Student: Which surface does this nanobody cover on its target, a helix-turn-helix protein from Jatrophihabitans sp. GAS493?

The target sequence: MTTMTESPTVDLDQAAAICGVSKATIRKWVQRQHIRRLPGGRYDVHELLHWIDTRDPDALFARAGIAMRDRP

The starting nanobody: QVQLVESGGGSVQAGGSLRLSCAASGSPIGIVVMGWFRQAPGKEREGVAALITFSGRTYYADSVKGRFTVSLDNAKNTVYLQMNSLKPEDTALYYCAALVLDSDSSGNLYMKDYWGQGTQVTVSA

Predicted complex (target, then binder):
């Protein structure tokens, strides 16, 4: 699969910002094993994006402005 | 900063084909989504086609399915739009867009959308 360069890690605040959710939601995703909390309270960006795409296939496209014009 | 440069626009007769290119430049951490929008005079901009770079999943507007194909050349950071069976109603200014993961001078990561200046496609009857 063609991807970004090596996936960076981010802290909890950045993870929440990138995903567009609360820090509590990030913690819930860890609790439910959808994503991992790495040493030092870090989160893998590729894993976060993959989870966002898995839970809502339209989310990343909508963030890029795709399909928002089709919503009544 | 990321810059997107479209090329490949032009005029063709109905039934013809064109291939648009969009090259991304700069040194971002990565590009997450790349895609194409279009805007005809007097109309709102609409999404045409896009793909998620890390999974290869694609999106197409209903009006272009089966006629247009979006693809990515990762080595060149370039997305293409192959437009076949063109119709007069495809006439529009076509924009490349990208959702980019980047870092600021302090090392903080963020995601931001970038837009090209557009390339004109004109399809005559």
């Amino acid at each position: 699969m063609t991807t970004m360069t090596e996936s960076p890690t981010v802290d909890l605040d950045q993870a929440a910002a990138i995903c567009g959710v609360s820090k509590a939601t990030i913690r819930k995703w860890v609790q439910r094993q959808h994503i991992r909390r790495l040493p030092g309270g870090r989160y893998d960006v590729h894993e976060l994006l993959h989870w966002i795409d898995t839970r809502d296939p339209d989310a990343l496209f909508a963030r890029a402005g795709i399909a928002m014009r089709d919503r009544p | 900063q990321v810059q997107l440069v479209e090329s490949g626009g032009g005029s063709v007769q109905a039934g013809g084909s064109l291939r648009l290119s969009c090259a991304a430049s700069g040194s971002p951490i990565g590009i997450v989504v790349m895609g194409w929008f279009r805007q005809a005079p007097g109309k709102e901009r609409e999404g045409v086609a896009a793909l998620i770079t890390f999974s290869g999943r694609t999106y197409y507007a209903d009006s272009v399915k089966g006629r247009f194909t979006v693809s990515l050349d990762n080595a060149k950071n370039t997305v293409y739009l192959q437009m076949n069976s063109l119709k007069p109603e495809d006439t529009a200014l076509y924009y490349c867009a990208a959702l980019v993961l980047d870092s600021d001078s302090s090392g903080n990561l963020y995601m931001k959308d970038y837009w090209g200046q557009g390339t004109q496609v004109t399809v005559s009857a």

Tutor: A largely hydrophobic stretch, including target L49, L60, F61, A64 and I66, with D53 alongside. Every structure and binding outcome here comes from computation, with nothing measured. Numbering runs sequentially along each chain, without an antibody scheme. Swaps are always in the binder, and each step is compared with the reference, the best design so far.

Student: In CDR2, F54 rests against target L49, H50 and L60. In CDR3, L99 meets target R63 and A64, and L109 target P8 and V10. What does F54V/L99V/L109F do to predicted affinity?

Tutor: Lowers it. V54 reaches target H46 but loses L60, V99 keeps its partners, and F109 moves toward target Q14 and I18. Valine may be too short to replace the ring at 54, though three swaps share the blame.

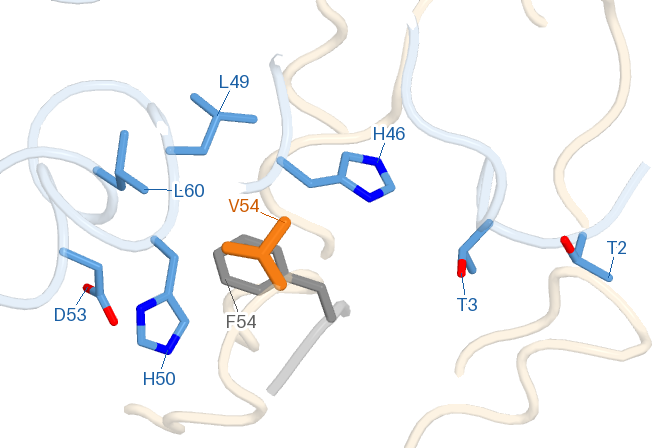
F54V beside target H46, L49, H50 and L60, with the old side chain gray, the new one orange and target residues blue. The close-ups each come from a single predicted structure, whose polar contacts are dashed; the discussion ignores those that don't recur across predictions.

Student: CDR2's R57 forms a salt bridge with target D53 and a hydrogen bond to the P57 backbone, while Y59 lies against target F61 and I66. Is R57K/Y59K predicted stronger, weaker or unchanged?

Tutor: Unchanged, so the reference stays. K57 keeps the salt bridge but leaves target P57. K59 pairs with target D58 and touches F61 and M68. The new charge pair may offset the lost contacts.

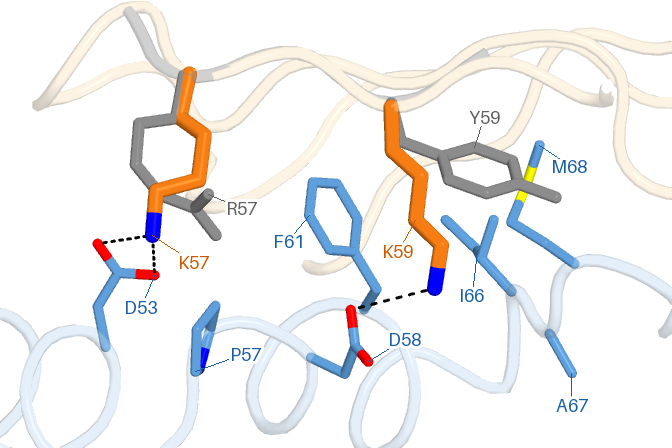
R57K and Y59K near target D53, P57, D58 and F61.

Student: V33 in CDR1 contacts target L60, F61 and A64; CDR2's L51 and T58 only graze F61. Is V33T/L51R/T58W a poorer binder in the model?

Tutor: Yes, poorer. T33 keeps only target F61, which R51 and W58 still just graze. Threonine has valine's shape but brings a hydroxyl, which probably suits this greasy patch badly.

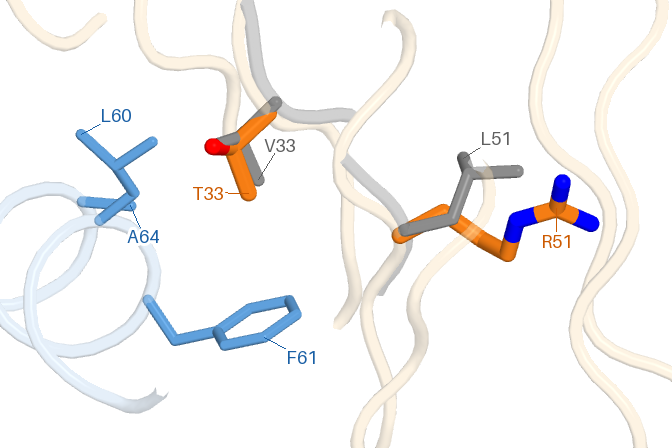
V33T and L51R near target L60, F61 and A64.

Student: How does F54L/L99I affect predicted affinity, given F54's contacts with target L49, H50 and L60, and L99's with R63 and A64?

Tutor: It falls. L54 touches target H46 and L49, and I99 only A64. Both remain hydrophobic, so shape seems to matter too.

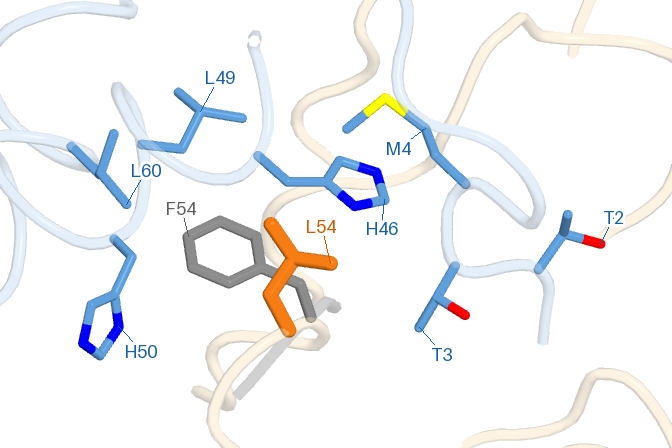
F54L among target H46, L49, H50 and L60.

Student: F54N/G107S changes that same ring and a CDR3 glycine that brushes target Q14. Which bin does the prediction choose: stronger, weaker or no change?

Tutor: Weaker. N54 only skims target H46, L49 and H50, and S107 has no lasting contact. A small amide probably cannot cover the surface that phenylalanine does.

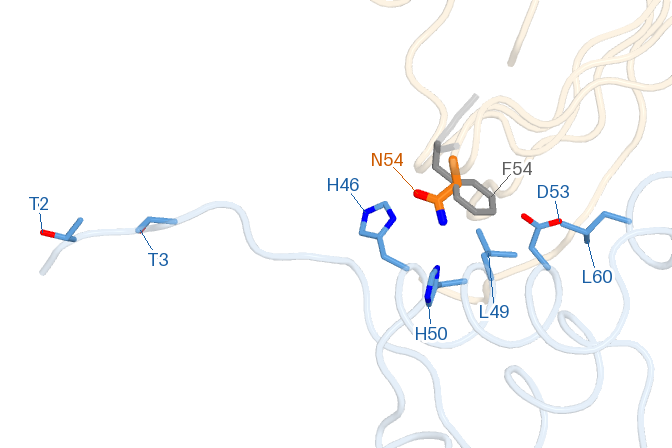
F54N facing target H46, L49 and H50.

Student: CDR1's P28 has no regular partner, and CDR2's I52 sits against target L60 and F61. Is P28V/I52L expected to bind more poorly?

Tutor: No, better, and it becomes the reference. L52 touches target D53 and F61, and binder Y59 gains a hydrogen bond to the target A67 backbone. V28 still has no partner. Leucine's different branching may fit better, although removing the proline could also help the loop.

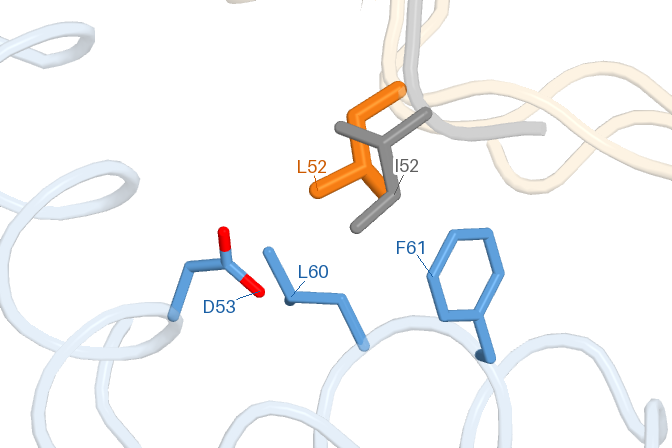
I52L beside target D53, L60 and F61.

Student: L109 now touches target V10 and Q14, while D113, also in CDR3, has no steady contact. What happens to modelled affinity with L109P/D113N?

Tutor: It rises, and both swaps carry forward. P109 settles against target Q14, A17 and I18, and N113 hydrogen-bonds to the target R63 backbone, though Y59's bond disappears. Proline may steady the loop against that helix, and asparagine can donate a hydrogen bond where aspartate cannot.

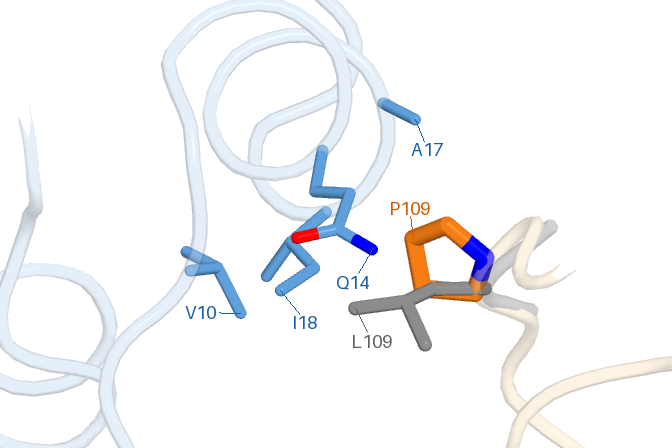
L109P near target V10, Q14, A17 and I18.

Student: G26 in CDR1 grazes target M1, and F54 now spans target H46, L49, H50 and L60. Does G26Y/F54N come out stronger, weaker or level in the prediction?

Tutor: Weaker. Y26 leans on target M1, and N54 hydrogen-bonds to the target H46 backbone but gives up the other partners. A polar bond apparently does not repay the ring's broad coverage.

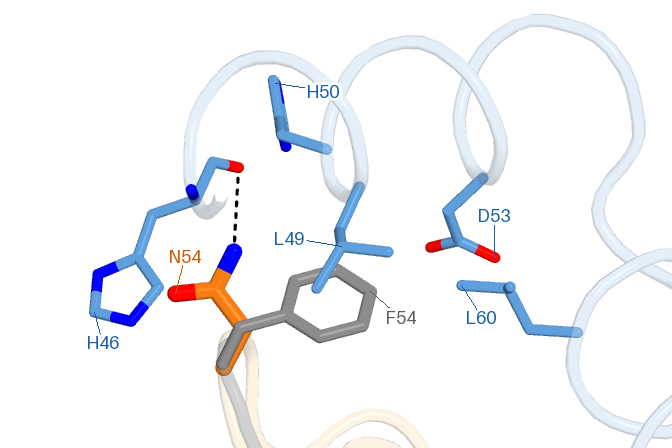
F54N with target H46, L49, H50 and L60.

Student: CDR1's I29 rests on target P8, and CDR2's A50 on target F61. Is I29P/A50L a poorer predicted binder?

Tutor: Yes, far poorer, and the pose shifts. P29 meets target T2 and E6, and L50 still touches F61, but binder F37 and Y59 lose target I66 and N113 loses its bond. Proline may distort CDR1, or leucine may crowd a tight spot.

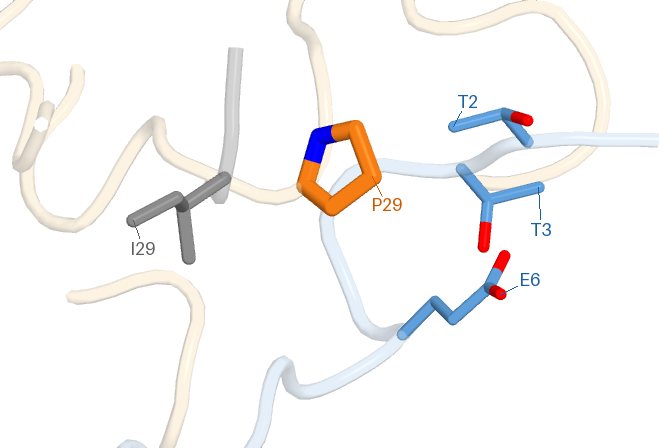
I29P near target T2, T3 and E6, with the old binder laid onto the new pose.

Student: V33 sits on target L60, F61 and A64, and R57 holds target D53 and P57. What does V33Y/R57H do to computed affinity?

Tutor: Lowers it sharply, with a shift in pose. Y33 keeps only target A64, and H57 hardly reaches D53. Tyrosine is probably too bulky, while histidine, shorter and mostly neutral, loses the salt bridge that lysine preserves.

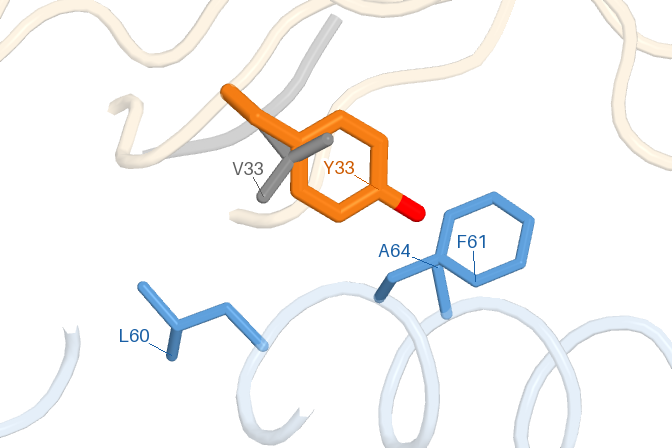
V33Y against target L60, F61 and A64.

Student: CDR2's S55 brushes target H50, and G107's backbone now hydrogen-bonds to target Q14. Sort S55K/G107H by prediction: stronger, weaker or no change.

Tutor: No change, and the reference stands. K55 lies along target H50 and forms a salt bridge with D53. But H107 makes no lasting contact, and binder P109 comes off the target helix. A gain in one loop plausibly cancels a loss in the other.

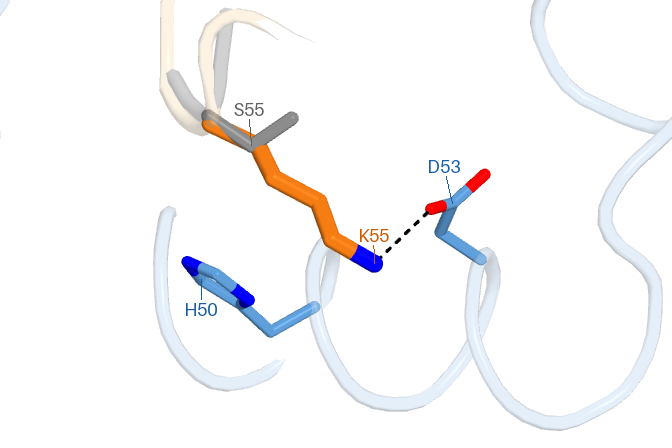
S55K beside target H50 and D53.

Student: V33 has its usual partners, and Y59 covers target F61, I66 and M68. Is V33W/Y59M modelled as a poorer binder?

Tutor: Yes. W33 keeps valine's partners and adds a hydrogen bond to the target L60 backbone, but M59 retains only F61. Binder F37 loses target G65, and L99 loses A64. Tryptophan may push its neighbours away, while methionine covers less than tyrosine.

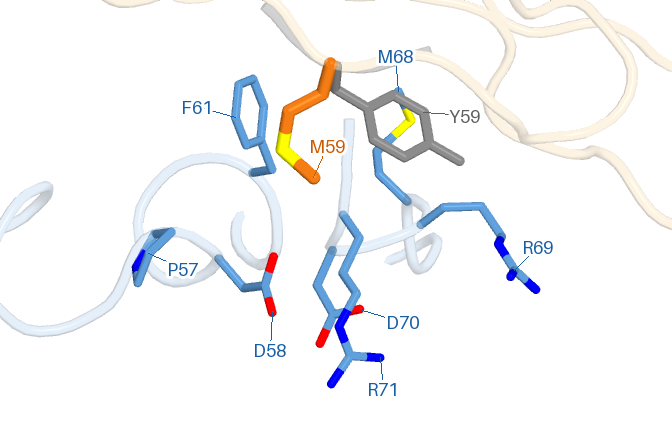
Y59M near target D58, F61 and M68.

Student: A50 touches target F61, P109 lies on target Q14, A17 and I18, and N113 bonds to the R63 backbone. Where does A50S/P109L/N113H take predicted affinity?

Tutor: Down. S50 keeps target F61, L109 trades A17 for V10, and H113 bonds to the A64 backbone instead. The contacts change too little to explain it; losing proline's rigidity is one possibility.

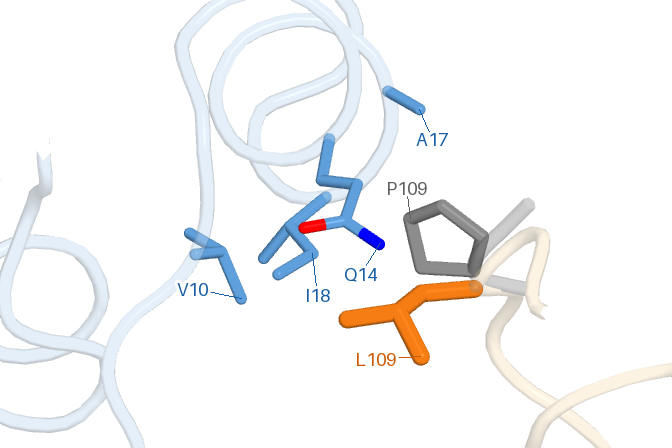
P109L near target V10, Q14, A17 and I18.

Student: V28P/P109L/N113D restores three starting residues. V28 grazes target M1, and the other two hold the contacts just described. Is the forecast stronger, weaker or unchanged?

Tutor: Weaker. P28 and D113 have no regular partners, and L109 again trades target A17 for V10. Only I52L remains, so the other inherited swaps appear to help as a group.

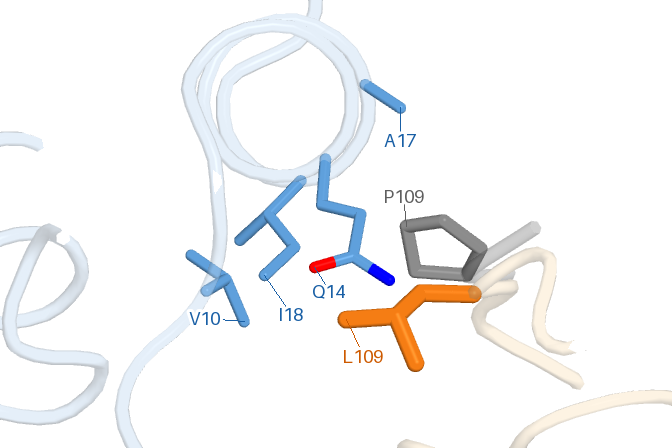
P109L alongside target V10, Q14, A17 and I18.

Student: F54 spans target H46, L49, H50 and L60, S55 brushes H50, and Y59 covers F61, I66 and M68. Is F54L/S55G/Y59W predicted to be poorer?

Tutor: Yes, much poorer. L54 loses target L60, G55 has no steady contact, and W59 trades M68 for A67. Binder N113 also loses its bond. Losing the ring and loosening CDR2 with glycine may compound, but the contacts hardly explain so large a drop.

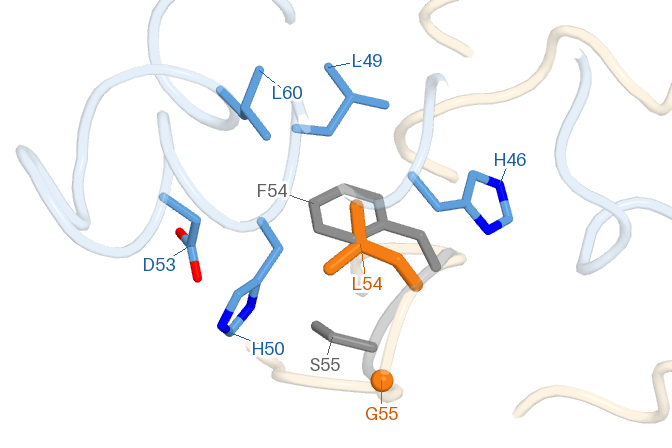
F54L and S55G near target H46, L49, H50 and L60.

Student: In CDR1, G30 skims target T2 and M4, and I31 touches target M1. CDR3's S106 has no steady partner. What does G30L/I31L/S106D do to expected affinity?

Tutor: Raises it, giving a new reference. L30 reaches target H46, L31 rests on M4, and binder F54 gains a backbone hydrogen bond to target H50. D106 has no steady partner either. Leucine probably fills space that glycine leaves empty, though no swap is tested alone.

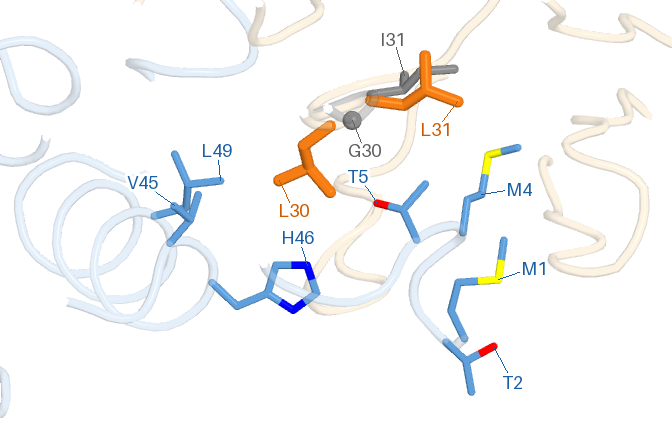
G30L and I31L near target M1, T2, M4 and H46.

Student: L52 contacts target D53 and F61, and its neighbour T53 grazes target T2. Which predicted bin for L52V/T53I: stronger, weaker or no change?

Tutor: Weaker. V52 keeps only target F61, and I53 finds no partner. The backbone hydrogen bonds from binder F54 and G107 also go. Valine may lack the reach this spot needs.

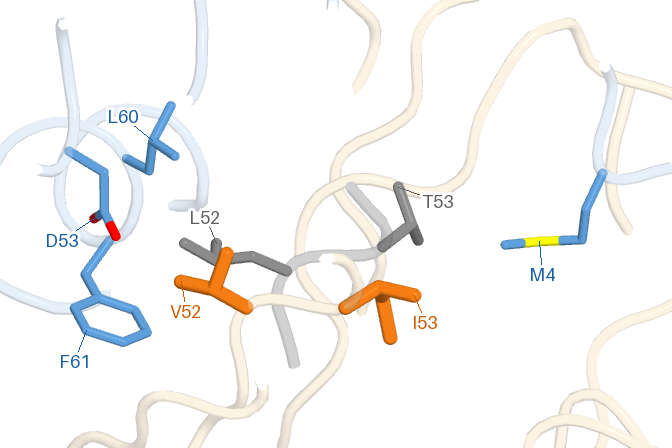
L52V and T53I near target D53, L60 and F61.

Student: With L52 on target D53 and F61, and Y59 on target F61 and I66, is L52K/Y59W a poorer binder by prediction?

Tutor: Yes, poorer. W59 keeps tyrosine's partners. K52 bridges to target D53 and bonds to the P57 backbone, but binder R57 loses those very interactions. Lysine seems to displace arginine rather than add anything.

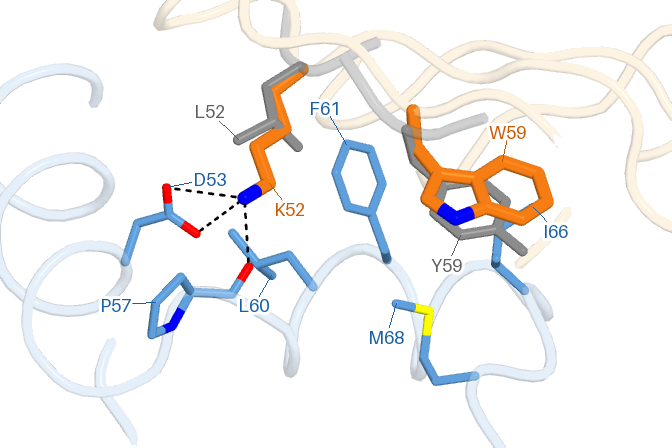
L52K and Y59W near target D53, P57, F61 and I66.

Student: Which design is best overall, and what does this target want?

Tutor: The one carrying P28V/G30L/I31L/I52L/S106D/L109P/D113N, predicted to bind far better than the start, with a confidently modelled interface.

Its sequence: QVQLVESGGGSVQAGGSLRLSCAASGSVILLVVMGWFRQAPGKEREGVAALLTFSGRTYYADSVKGRFTVSLDNAKNTVYLQMNSLKPEDTALYYCAALVLDSDSDGNPYMKNYWGQGTQVTVSA

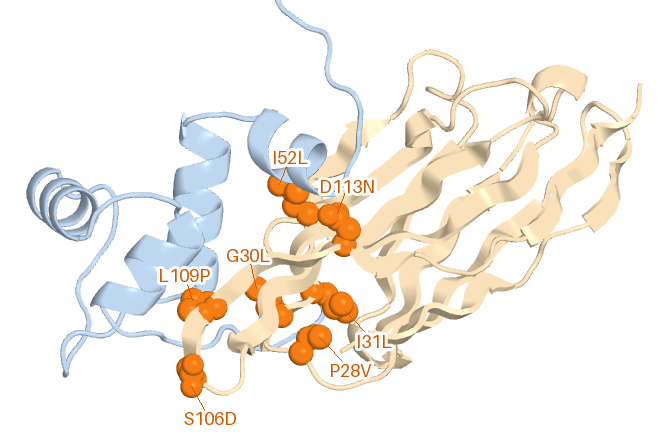
The whole final complex, with the target pale blue, the binder pale orange and side chains that differ from the start as orange spheres.

Tutor: Since the swaps come in groups, single-position preferences are inferences. The predictions favor compact hydrophobic binder residues at the target's F61 patch: valine at 33, alanine at 50 and leucine at 52. They favor phenylalanine at 54, across target H46, L49, H50 and L60, and a long positive side chain at 57 for target D53. Tyrosine suits 59, though lysine is tolerated alongside R57K.

Around that core, they favor leucines at binder 30 and 31 for target H46 and M4, glycine at 107 and proline at 109 for the target's Q14 to I18 stretch, and asparagine at 113 for the R63 backbone. They disfavor smaller residues at 54, polar or bulky ones at 33, the I29P/A50L pair, and a lysine at 52 that competes with binder R57.